Fitting an antibody to a charged face of glutaredoxin

A surface that mixes charged and greasy side chains is awkward to cover, since every charge shielded from water needs a new partner. This site on a glutaredoxin from Ornithinimicrobiaceae poses that problem, with acidic residues, an arginine and nonpolar patches spread across helices, strands and loops.

Target sequence: MPRATLLTTTACHLCEDAHQELSRRAGCGELSLEVVAVESDEGRALVATHRPAMFPLVLLDGRPLGHGRLSRRRLDAALRSGKVR

Starting antibody Fv: VH: EVQLQESGPSLVKPSQTLSLTCSVTGDSITYDSWSWIRKFPGNKLEYMGYIFLNGNTFYHPSLKSRISITRDTSKNQYYLQLNSVTTEDTATYYCARGTSNYWGQGTSVTVSS VL: DIVLTQSPATLSVTPGDSVSLSCRASQSVSRLLHWYQQKSHESPRLLIKYANQLDSGIPSRFSGSGSGTDFTLSINSVETEDFGMYFCQQSLSSTKTFGGGTKLEIK

Predicted structure:
């Protein structure tokens, strides 16, 4: 099962939108979801590694899917690629 | 379903090294934080340390000189080594994922002569 | 280390009572405060994450509130299966810490 990591900050409506969509997919069994707060030491390490220009940052199986507004199209494509391989 | 299971000795002599294994099924250990936590007699919990998704380790400062957490991604296992144990290390040891969605059943370890 | 101080140490109640458990942090942990339940001979069970988010499968009689340094776990109408230990845990620092625990016991 693919693993999504959602790197979030406070007062971020794009983060709330992404969390709702990823939670919906997790509930359907399409992925598992971990939420990491940017202010944690782990979140700071992810920022240092991936240097996102904006939040949220979404990783799929440890690789960046994107930052900012979550693209359902990119997510669907990445989930299809993982399943095929 | 994610499952974690601790394994290792239940009795260790003082000054020896305690070595425990956490076997993980239903998830890959390469994409999360994987922790060791222990419960002392008297119901006190200590977060001993964890291995983060990028492979970096983080340890409680009081244990830093004698703790090692490692992983084997091909076996989907991660390990605790605690050197130079004393009776103060007698506890139930747990492995856990992330901010603790999932825990093993725990393994009781006694340090005694 | 971030010290988490839980109070009271023991709380004796009758089933049906509503209760609140306190966790106070020595410095701000933002929203990164989590609550666990541990019954005798069981592994800890996550109840609340990020101060106020109920974990999947946890009864709605459990709720959490607070941010920064002061946090509360509330149980509305305690049931017999709720007796046991309750721990708060912070995840702001890479040195993760637990509170000392509150024992919820039958009066």
């Amino acid at each position: 099962m693919p693993r999504a990591t959602l790197l979030t900050t406070t007062a971020c409506h794009l983060c709330e939108d992404a969390h709702q969509e990823l939670s919906r997919r997790a509930g359907c069994g399409e992925l598992s979801l971990e939420v990491v707060a940017v202010e944690s030491d782990e979140g700071r390490a992810l920022v240092a590694t991936h240097r996102p220009a904006m939040f949220p940052l979404v990783l799929l199986d440890g690789r960046p899917l994107g930052h900012g507004r979550l693209s359902r199209r990119r997510l669907d494509a990445a989930l299809r690629s993982g399943k095929v391989r | 379903e994610v499952q974690l299971q601790e394994s290792g000795p239940s009795l260790v002599k003082p000054s020896q090294t305690l070595s425990l294994t956490c076997s993980v099924t239903g998830d890959s250990i390469t994409y999360d934080s994987w922790s060791w936590i222990r419960k002392f007699p008297g119901n006190k919990l200590e977060y001993m340390g964890y291995i983060f998704l990028n492979g970096n380790t983080f340890y409680h400062p009081s244990l830093k000189s004698r703790i090692s957490i490692t992983r084997d991604t091909s076996k989907n296992q991660y390990y605790l080594q605690l050197n130079s144990v004393t009776t103060e290390d007698t506890a139930t040891y747990y492995c856990a994922r992330g901010t603790s969605n999932y825990w093993g059943q725990g393994t009781s370890v006694t340090v005694s002569s | 280390d971030i010290v988490l101080t839980q109070s009271p140490a023991t709380l004796s109640v009758t089933p049906g009572d509503s209760v609140s458990l306190s966790c106070r942090a020595s410095q701000s942990v933002s929203r990164l405060l989590h609550w666990y339940q541990q019954k005798s001979h069981e592994s800890p069970r996550l109840l609340i994450k990020y101060a106020n988010q109920l974990d999947s499968g946890i009864p709605s009689r459990f709720s959490g509130s607070g941010s920064g340094t002061d946090f509360t776990l509330s149980i509305n109408s305690v049931e017999t299966e709720d007796f046991g230990m309750y721990f708060c845990q912070q995840s702001l620092s890479s040195t993760k810490t637990f509170g000392g625990g509150t024992k919820l016991e039958i009066k």

All structures and outcomes here are computed, and no affinity is measured. Antibody residues are marked HC (heavy chain) or LC (light chain) and numbered sequentially along each chain; unmarked residues belong to the target. Each mutant is built from and compared with the current lead, initially the starting antibody.

Q: What happens when LC Tyr50Ser is paired with LC Lys96Gln?

A: The mutant ranks far lower. LC Tyr50 in CDR-L2 hydrogen-bonds to the Val35 backbone, and LC Lys96 in CDR-L3 forms a salt bridge with Glu42. Serine is much shorter and glutamine is uncharged, so either could explain why no reliable pose emerges.

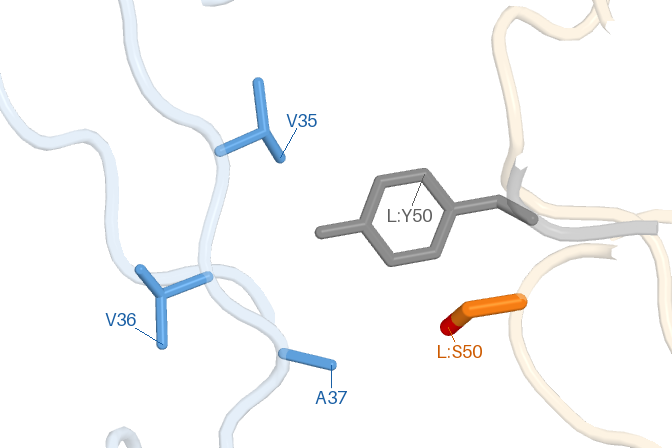
LC Tyr50Ser near Val35, Val36 and Ala37, with the old side chain gray, the new one orange and target residues blue. In every panel, a dashed line is a polar contact in that particular model; a bond that most other predictions lack is treated as absent in the text.

Q: How does HC Leu53Glu fare?

A: Predicted binding is reduced. This CDR-H2 leucine only grazes Leu46, and the mutant's placement is uncertain. A carboxylate may be unwelcome beside that nonpolar side chain.

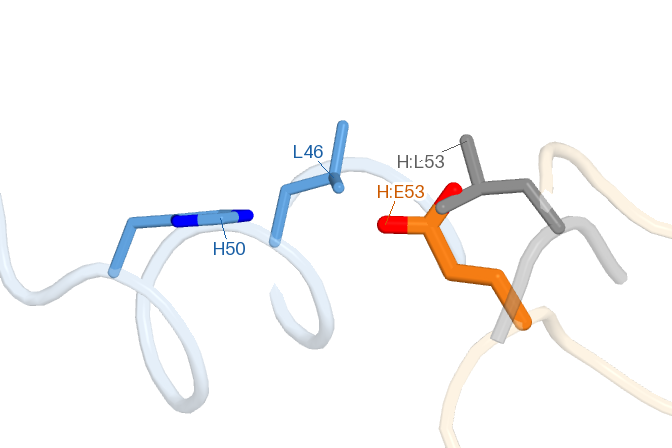
HC Leu53Glu near the target's Leu46 and His50.

Q: What follows from LC Leu92Ser with LC Lys96Tyr?

A: The ranking falls steeply. LC Leu92 in CDR-L3 rests against Glu39 and makes a backbone-to-backbone hydrogen bond with Asp41. Serine offers less packing surface, while tyrosine cannot replace lysine's charge at Glu42. The model finds no dependable pose.

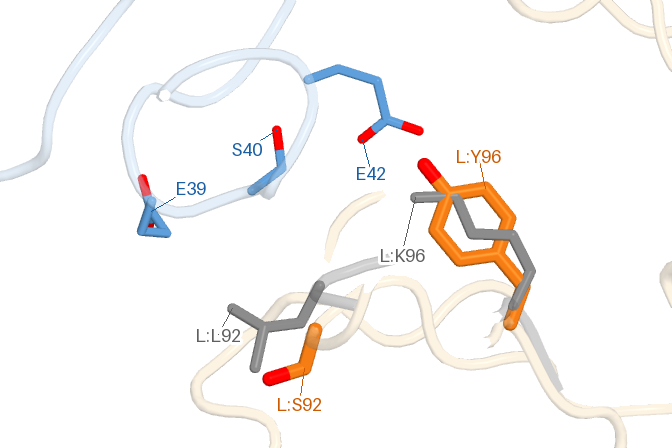
LC Leu92Ser and LC Lys96Tyr laid onto the earlier pose near Glu39, Ser40 and Glu42.

Q: And LC Lys96Tyr alone?

A: It too ranks far lower, with its pose unresolved. This change is enough to do the damage, which suggests that Glu42 needs a positive partner here.

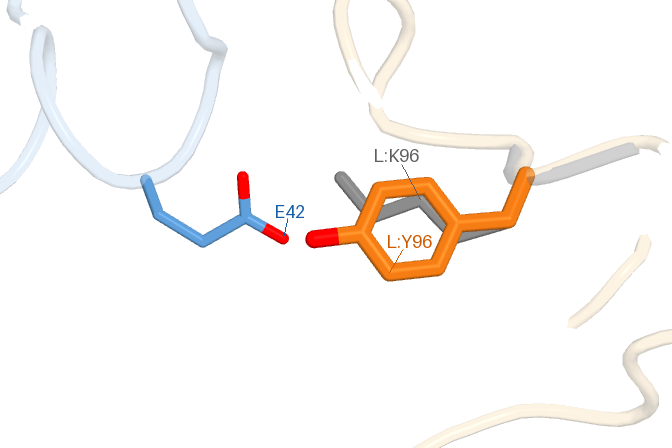
LC Lys96Tyr laid onto the earlier pose beside Glu42.

Q: What does HC Phe58Tyr do?

A: Predicted binding is improved, and this mutant becomes the current lead. The CDR-H2 phenylalanine has no consistent contact, whereas tyrosine lies against Asp41 and Glu42. Its hydroxyl may make the ring a better neighbour for these polar residues. Elsewhere, HC Leu53 now packs against Thr5, and LC Leu92 against Ala37.

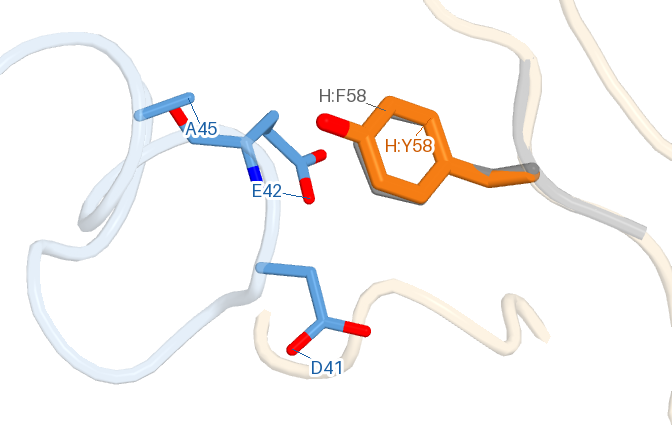
HC Phe58Tyr near Asp41, Glu42 and Ala45, with the old binder laid onto the new pose.

Q: Where does HC Asp32Asn plus HC Leu53His rank?

A: It ranks lower. HC Asp32 in CDR-H1 forms a salt bridge with Arg3, though it sits near the like charge of Glu34. The mutant adopts a different pose, where asparagine merely brushes Leu33 and histidine trades leucine's Thr5 packing for a hydrogen bond to Glu34. That bond apparently fails to offset the losses, but neither change can be singled out.

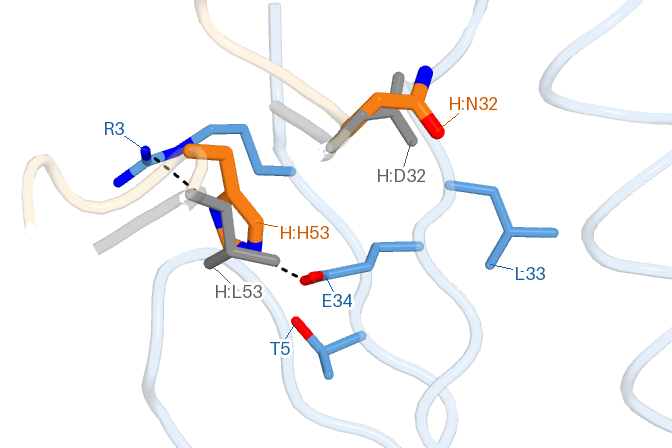
HC Asp32Asn and HC Leu53His near Arg3, Thr5, Leu33 and Glu34, with the old binder laid onto the new pose.

Q: What is the effect of HC Tyr58Arg?

A: Predicted binding is greatly reduced. Arginine might seem a natural partner for Asp41 and Glu42, yet no trustworthy pose results. The tyrosine ring's fit against them probably matters more than an opposite charge.

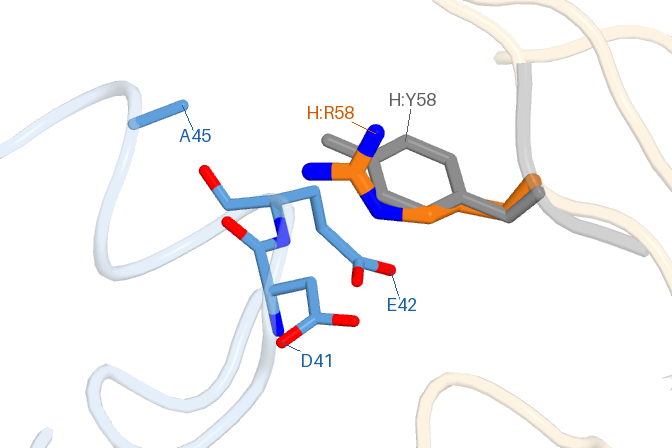
HC Tyr58Arg laid onto the earlier pose near Asp41, Glu42 and Ala45.

Q: How does HC Leu53Tyr compare?

A: This mutant ranks lower. Tyrosine meets Gly62 in place of Thr5. The HC Ser28 backbone loses its hydrogen bond to Arg3, HC Ser33 loses its bond to Glu34, and HC Phe52 leaves Val36. The larger ring seems to disturb its neighbours.

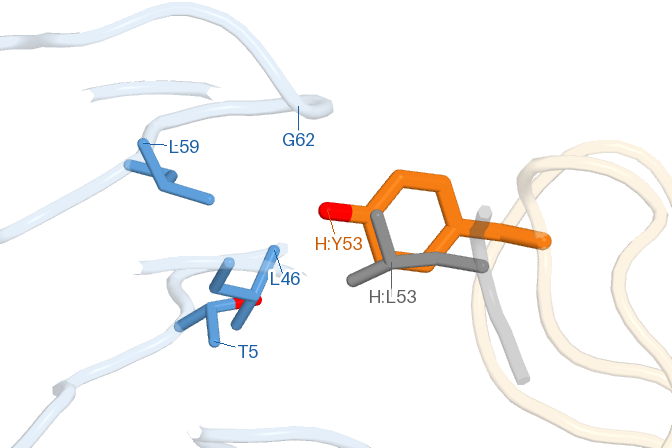
HC Leu53Tyr among Thr5, Leu46, Leu59 and Gly62.

Q: What comes of LC Ser94Ile?

A: It ranks far lower. This CDR-L3 serine hydrogen-bonds to Glu42 and the Asp41 backbone. Isoleucine still touches Asp41 and bonds to it through its own backbone, but the Glu42 bond goes and the pose shifts. LC Leu32 and LC Leu92 gain contacts, while HC Tyr58 leaves Asp41 and Glu42 and HC Ser28 releases Arg3. The branched side chain may be too bulky here.

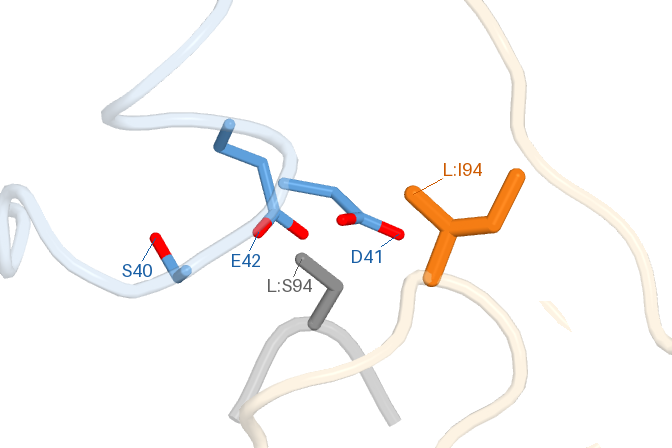
LC Ser94Ile beside Ser40, Asp41 and Glu42.

Q: What about HC Asn56Glu?

A: Predicted binding is sharply reduced, and the pose is in doubt. The CDR-H2 asparagine only skims Ala45, which explains little. Repulsion from the acidic residues on that helix is one possibility.

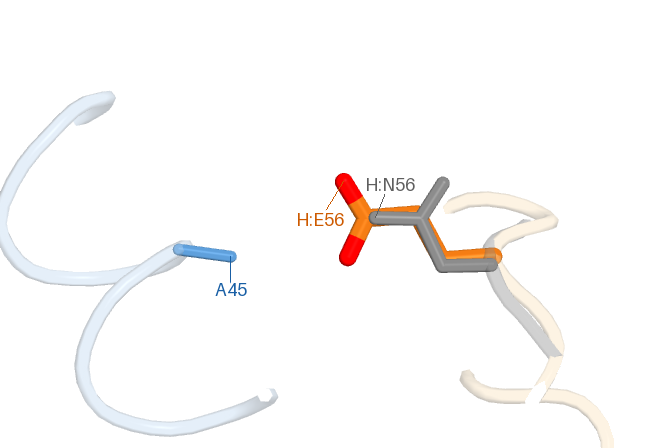
HC Asn56Glu laid onto the earlier pose near Ala45.

Q: What does LC Ser94Arg bring?

A: A large drop in rank follows. Serine's hydrogen bonds to Asp41 and Glu42 give way to no convincing pose. As with isoleucine, size may be the obstacle, despite the complementary charge.

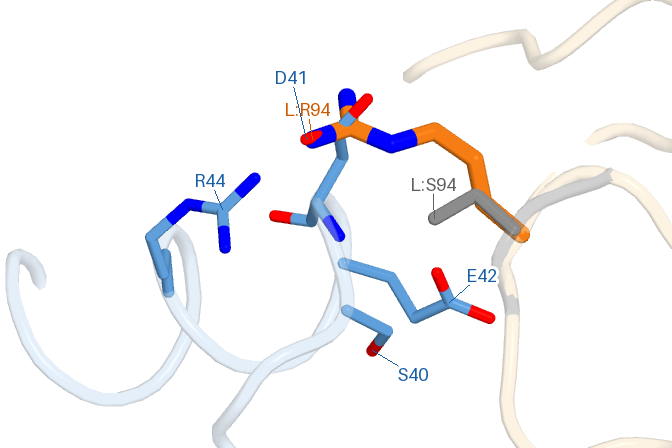
LC Ser94Arg laid onto the earlier pose near Ser40, Asp41, Glu42 and Arg44.

Q: How does HC Tyr50His turn out?

A: Predicted binding is greatly improved, making this the current lead, with HC Tyr58 retained. In CDR-H2, histidine keeps tyrosine's hydrogen bond to Glu42 without pressing against it, and HC Asp27 adds packing against Arg3. A smaller polar ring may accommodate the carboxylate better, though the contacts hardly explain so large a gain.

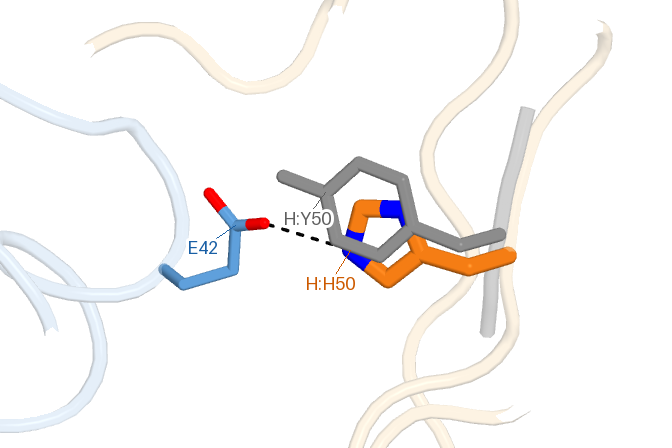
HC Tyr50His beside Glu42.

Q: What happens with HC Asp27Ile and HC Tyr58Asn together?

A: The mutant ranks far lower and cannot be placed reliably. Isoleucine removes the charge that pairs this CDR-H1 position with Arg3, and asparagine removes the ring that covers Asp41 and Glu42. Either loss could be responsible.

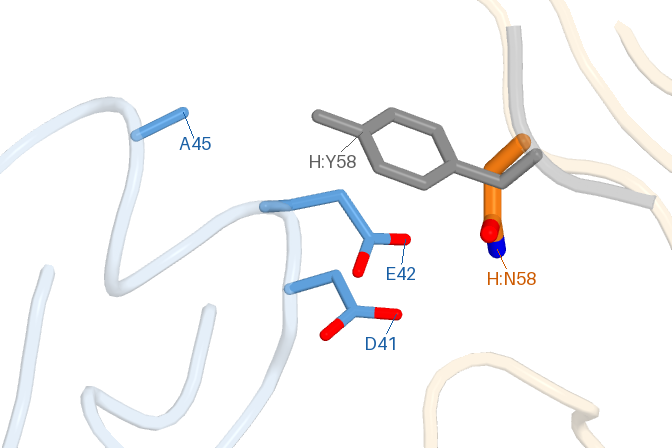
HC Tyr58Asn laid onto the earlier pose near Asp41, Glu42 and Ala45.

Q: How does HC Tyr31Asp perform?

A: Predicted binding is much reduced, with no clear pose. The CDR-H1 tyrosine spreads across Arg3, Asp61 and Gly62. Aspartate could attract Arg3, but it lacks that broad surface and would probably repel Asp61.

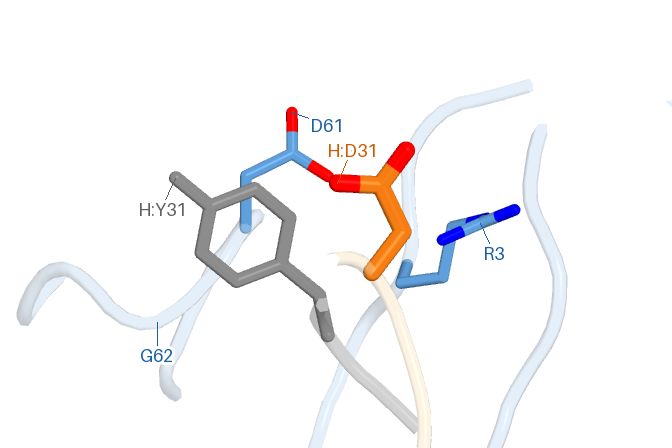
HC Tyr31Asp laid onto the earlier pose near Arg3, Asp61 and Gly62.

Q: Where does HC Leu53Gln land?

A: It ranks far lower, and its placement is unsettled. Leucine packs against Thr5, and with glutamate, histidine, tyrosine and glutamine all losing ground, a compact nonpolar side chain appears to suit this spot.

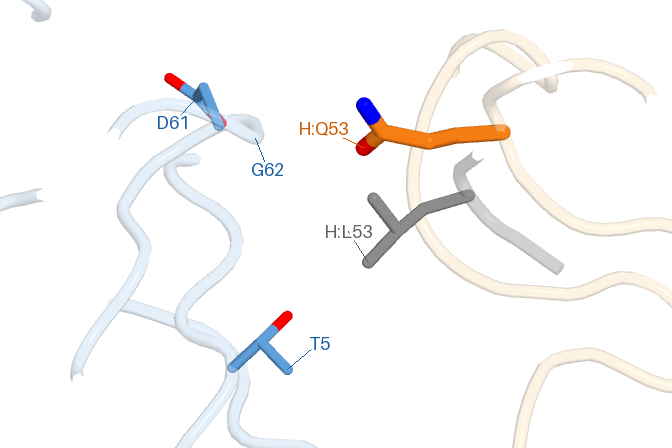
HC Leu53Gln laid onto the earlier pose near Thr5, Asp61 and Gly62.

Q: What results from LC Gln53Glu with LC Lys96Arg?

A: This mutant ranks higher, and both changes join the current lead. In CDR-L2, glutamate preserves glutamine's hydrogen bonds to His19 and Ser23. Arginine keeps the salt bridge to Glu42 and also reaches Glu34, plausibly through its longer, broader charged end. Neither change is tested alone, so the credit cannot be divided.

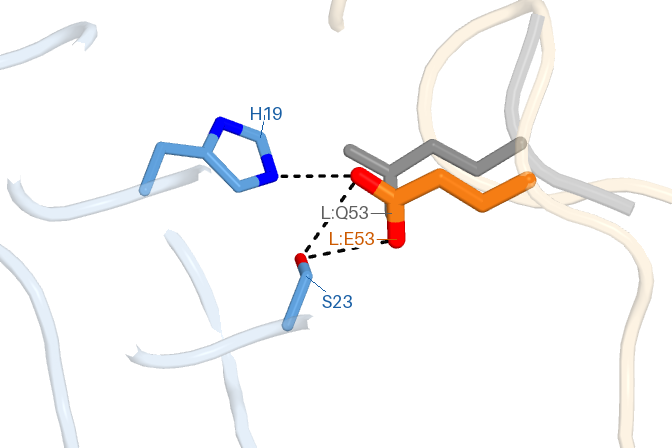
LC Gln53Glu beside His19 and Ser23.

Q: What does LC Ser94His do?

A: Predicted binding is strongly reduced. In the current lead, serine only lightly touches Ser40, Asp41 and Glu42, while histidine gains a hydrogen bond to Asp41. The contacts do not explain the loss, but every larger residue tried here fares badly, suggesting limited room.

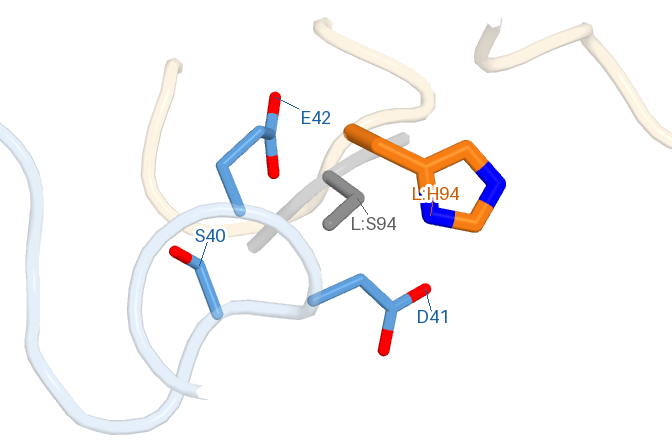
LC Ser94His beside Ser40, Asp41 and Glu42.

Q: How does HC Asp32Asn fare alongside HC Phe52Leu?

A: The pair ranks far lower. Asparagine gives up the Arg3 salt bridge, keeping only a faint contact. In CDR-H2, phenylalanine spans Val36, Glu42 and Leu46, whereas leucine meets Asp41 and Glu42 in a shifted pose. HC Ser33 gains a bond to Glu42 and LC Arg31 packs against His19, but HC Ser28 releases Arg3 and HC Tyr31 leaves Asp61 and Gly62. Lost charge pairing and lost nonpolar packing may both contribute.

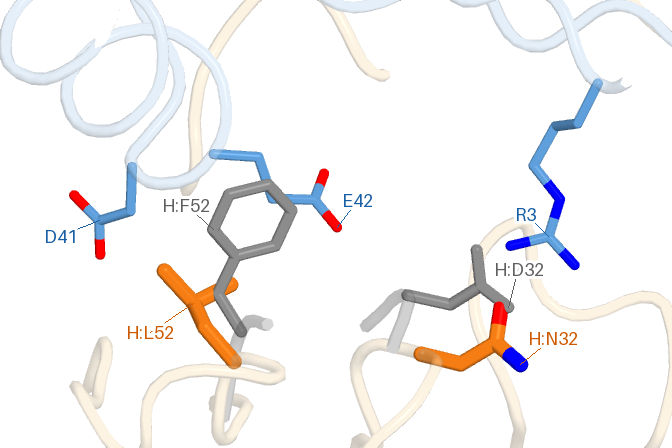
HC Asp32Asn and HC Phe52Leu near Arg3, Asp41 and Glu42, with the old binder laid onto the new pose.

The best design overall carries HC Phe58Tyr, HC Tyr50His, LC Gln53Glu and LC Lys96Arg. It ranks far higher than the start, and its interface is predicted with confidence.

Final sequence: VH: EVQLQESGPSLVKPSQTLSLTCSVTGDSITYDSWSWIRKFPGNKLEYMGHIFLNGNTYYHPSLKSRISITRDTSKNQYYLQLNSVTTEDTATYYCARGTSNYWGQGTSVTVSS VL: DIVLTQSPATLSVTPGDSVSLSCRASQSVSRLLHWYQQKSHESPRLLIKYANELDSGIPSRFSGSGSGTDFTLSINSVETEDFGMYFCQQSLSSTRTFGGGTKLEIK

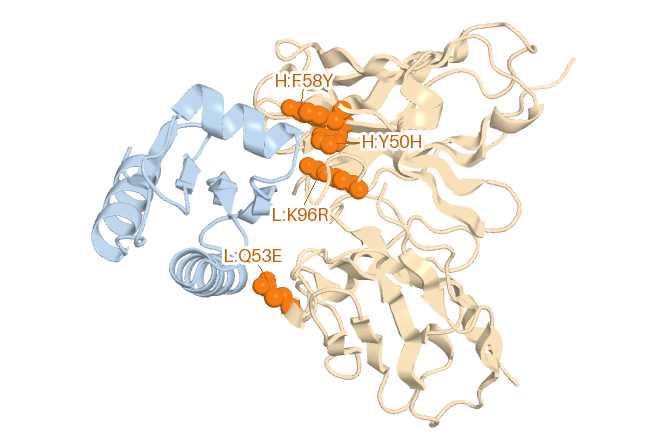
The final complex, with the target pale blue, the binder pale orange and side chains that differ from the start as orange spheres.

The predictions favor specific partners for this target's charges. Arg3 is held by acidic HC Asp27 and HC Asp32 and by the HC Ser28 backbone. Glu42 and Glu34 share a positive residue at LC 96, with hydrogen bonds from HC His50 and HC Ser33 respectively.

Around these, the models favor aromatic rings: HC Tyr31 over Arg3, Asp61 and Gly62, HC Phe52 over Val36 and Leu46, HC Tyr58 against Asp41 and Glu42, and LC Tyr50 at His19 and Val35. HC 53 suits leucine, LC 94 suits a small serine, and LC Glu53 supplies hydrogen bonds to His19 and Ser23.

The predictions argue against neutralizing LC 96, enlarging LC 94, making HC 53 polar or bulky, and putting acids at HC 31 or HC 56. Even an opposite charge, such as arginine at HC 58 or LC 94, is disfavored where it does not seem to fit.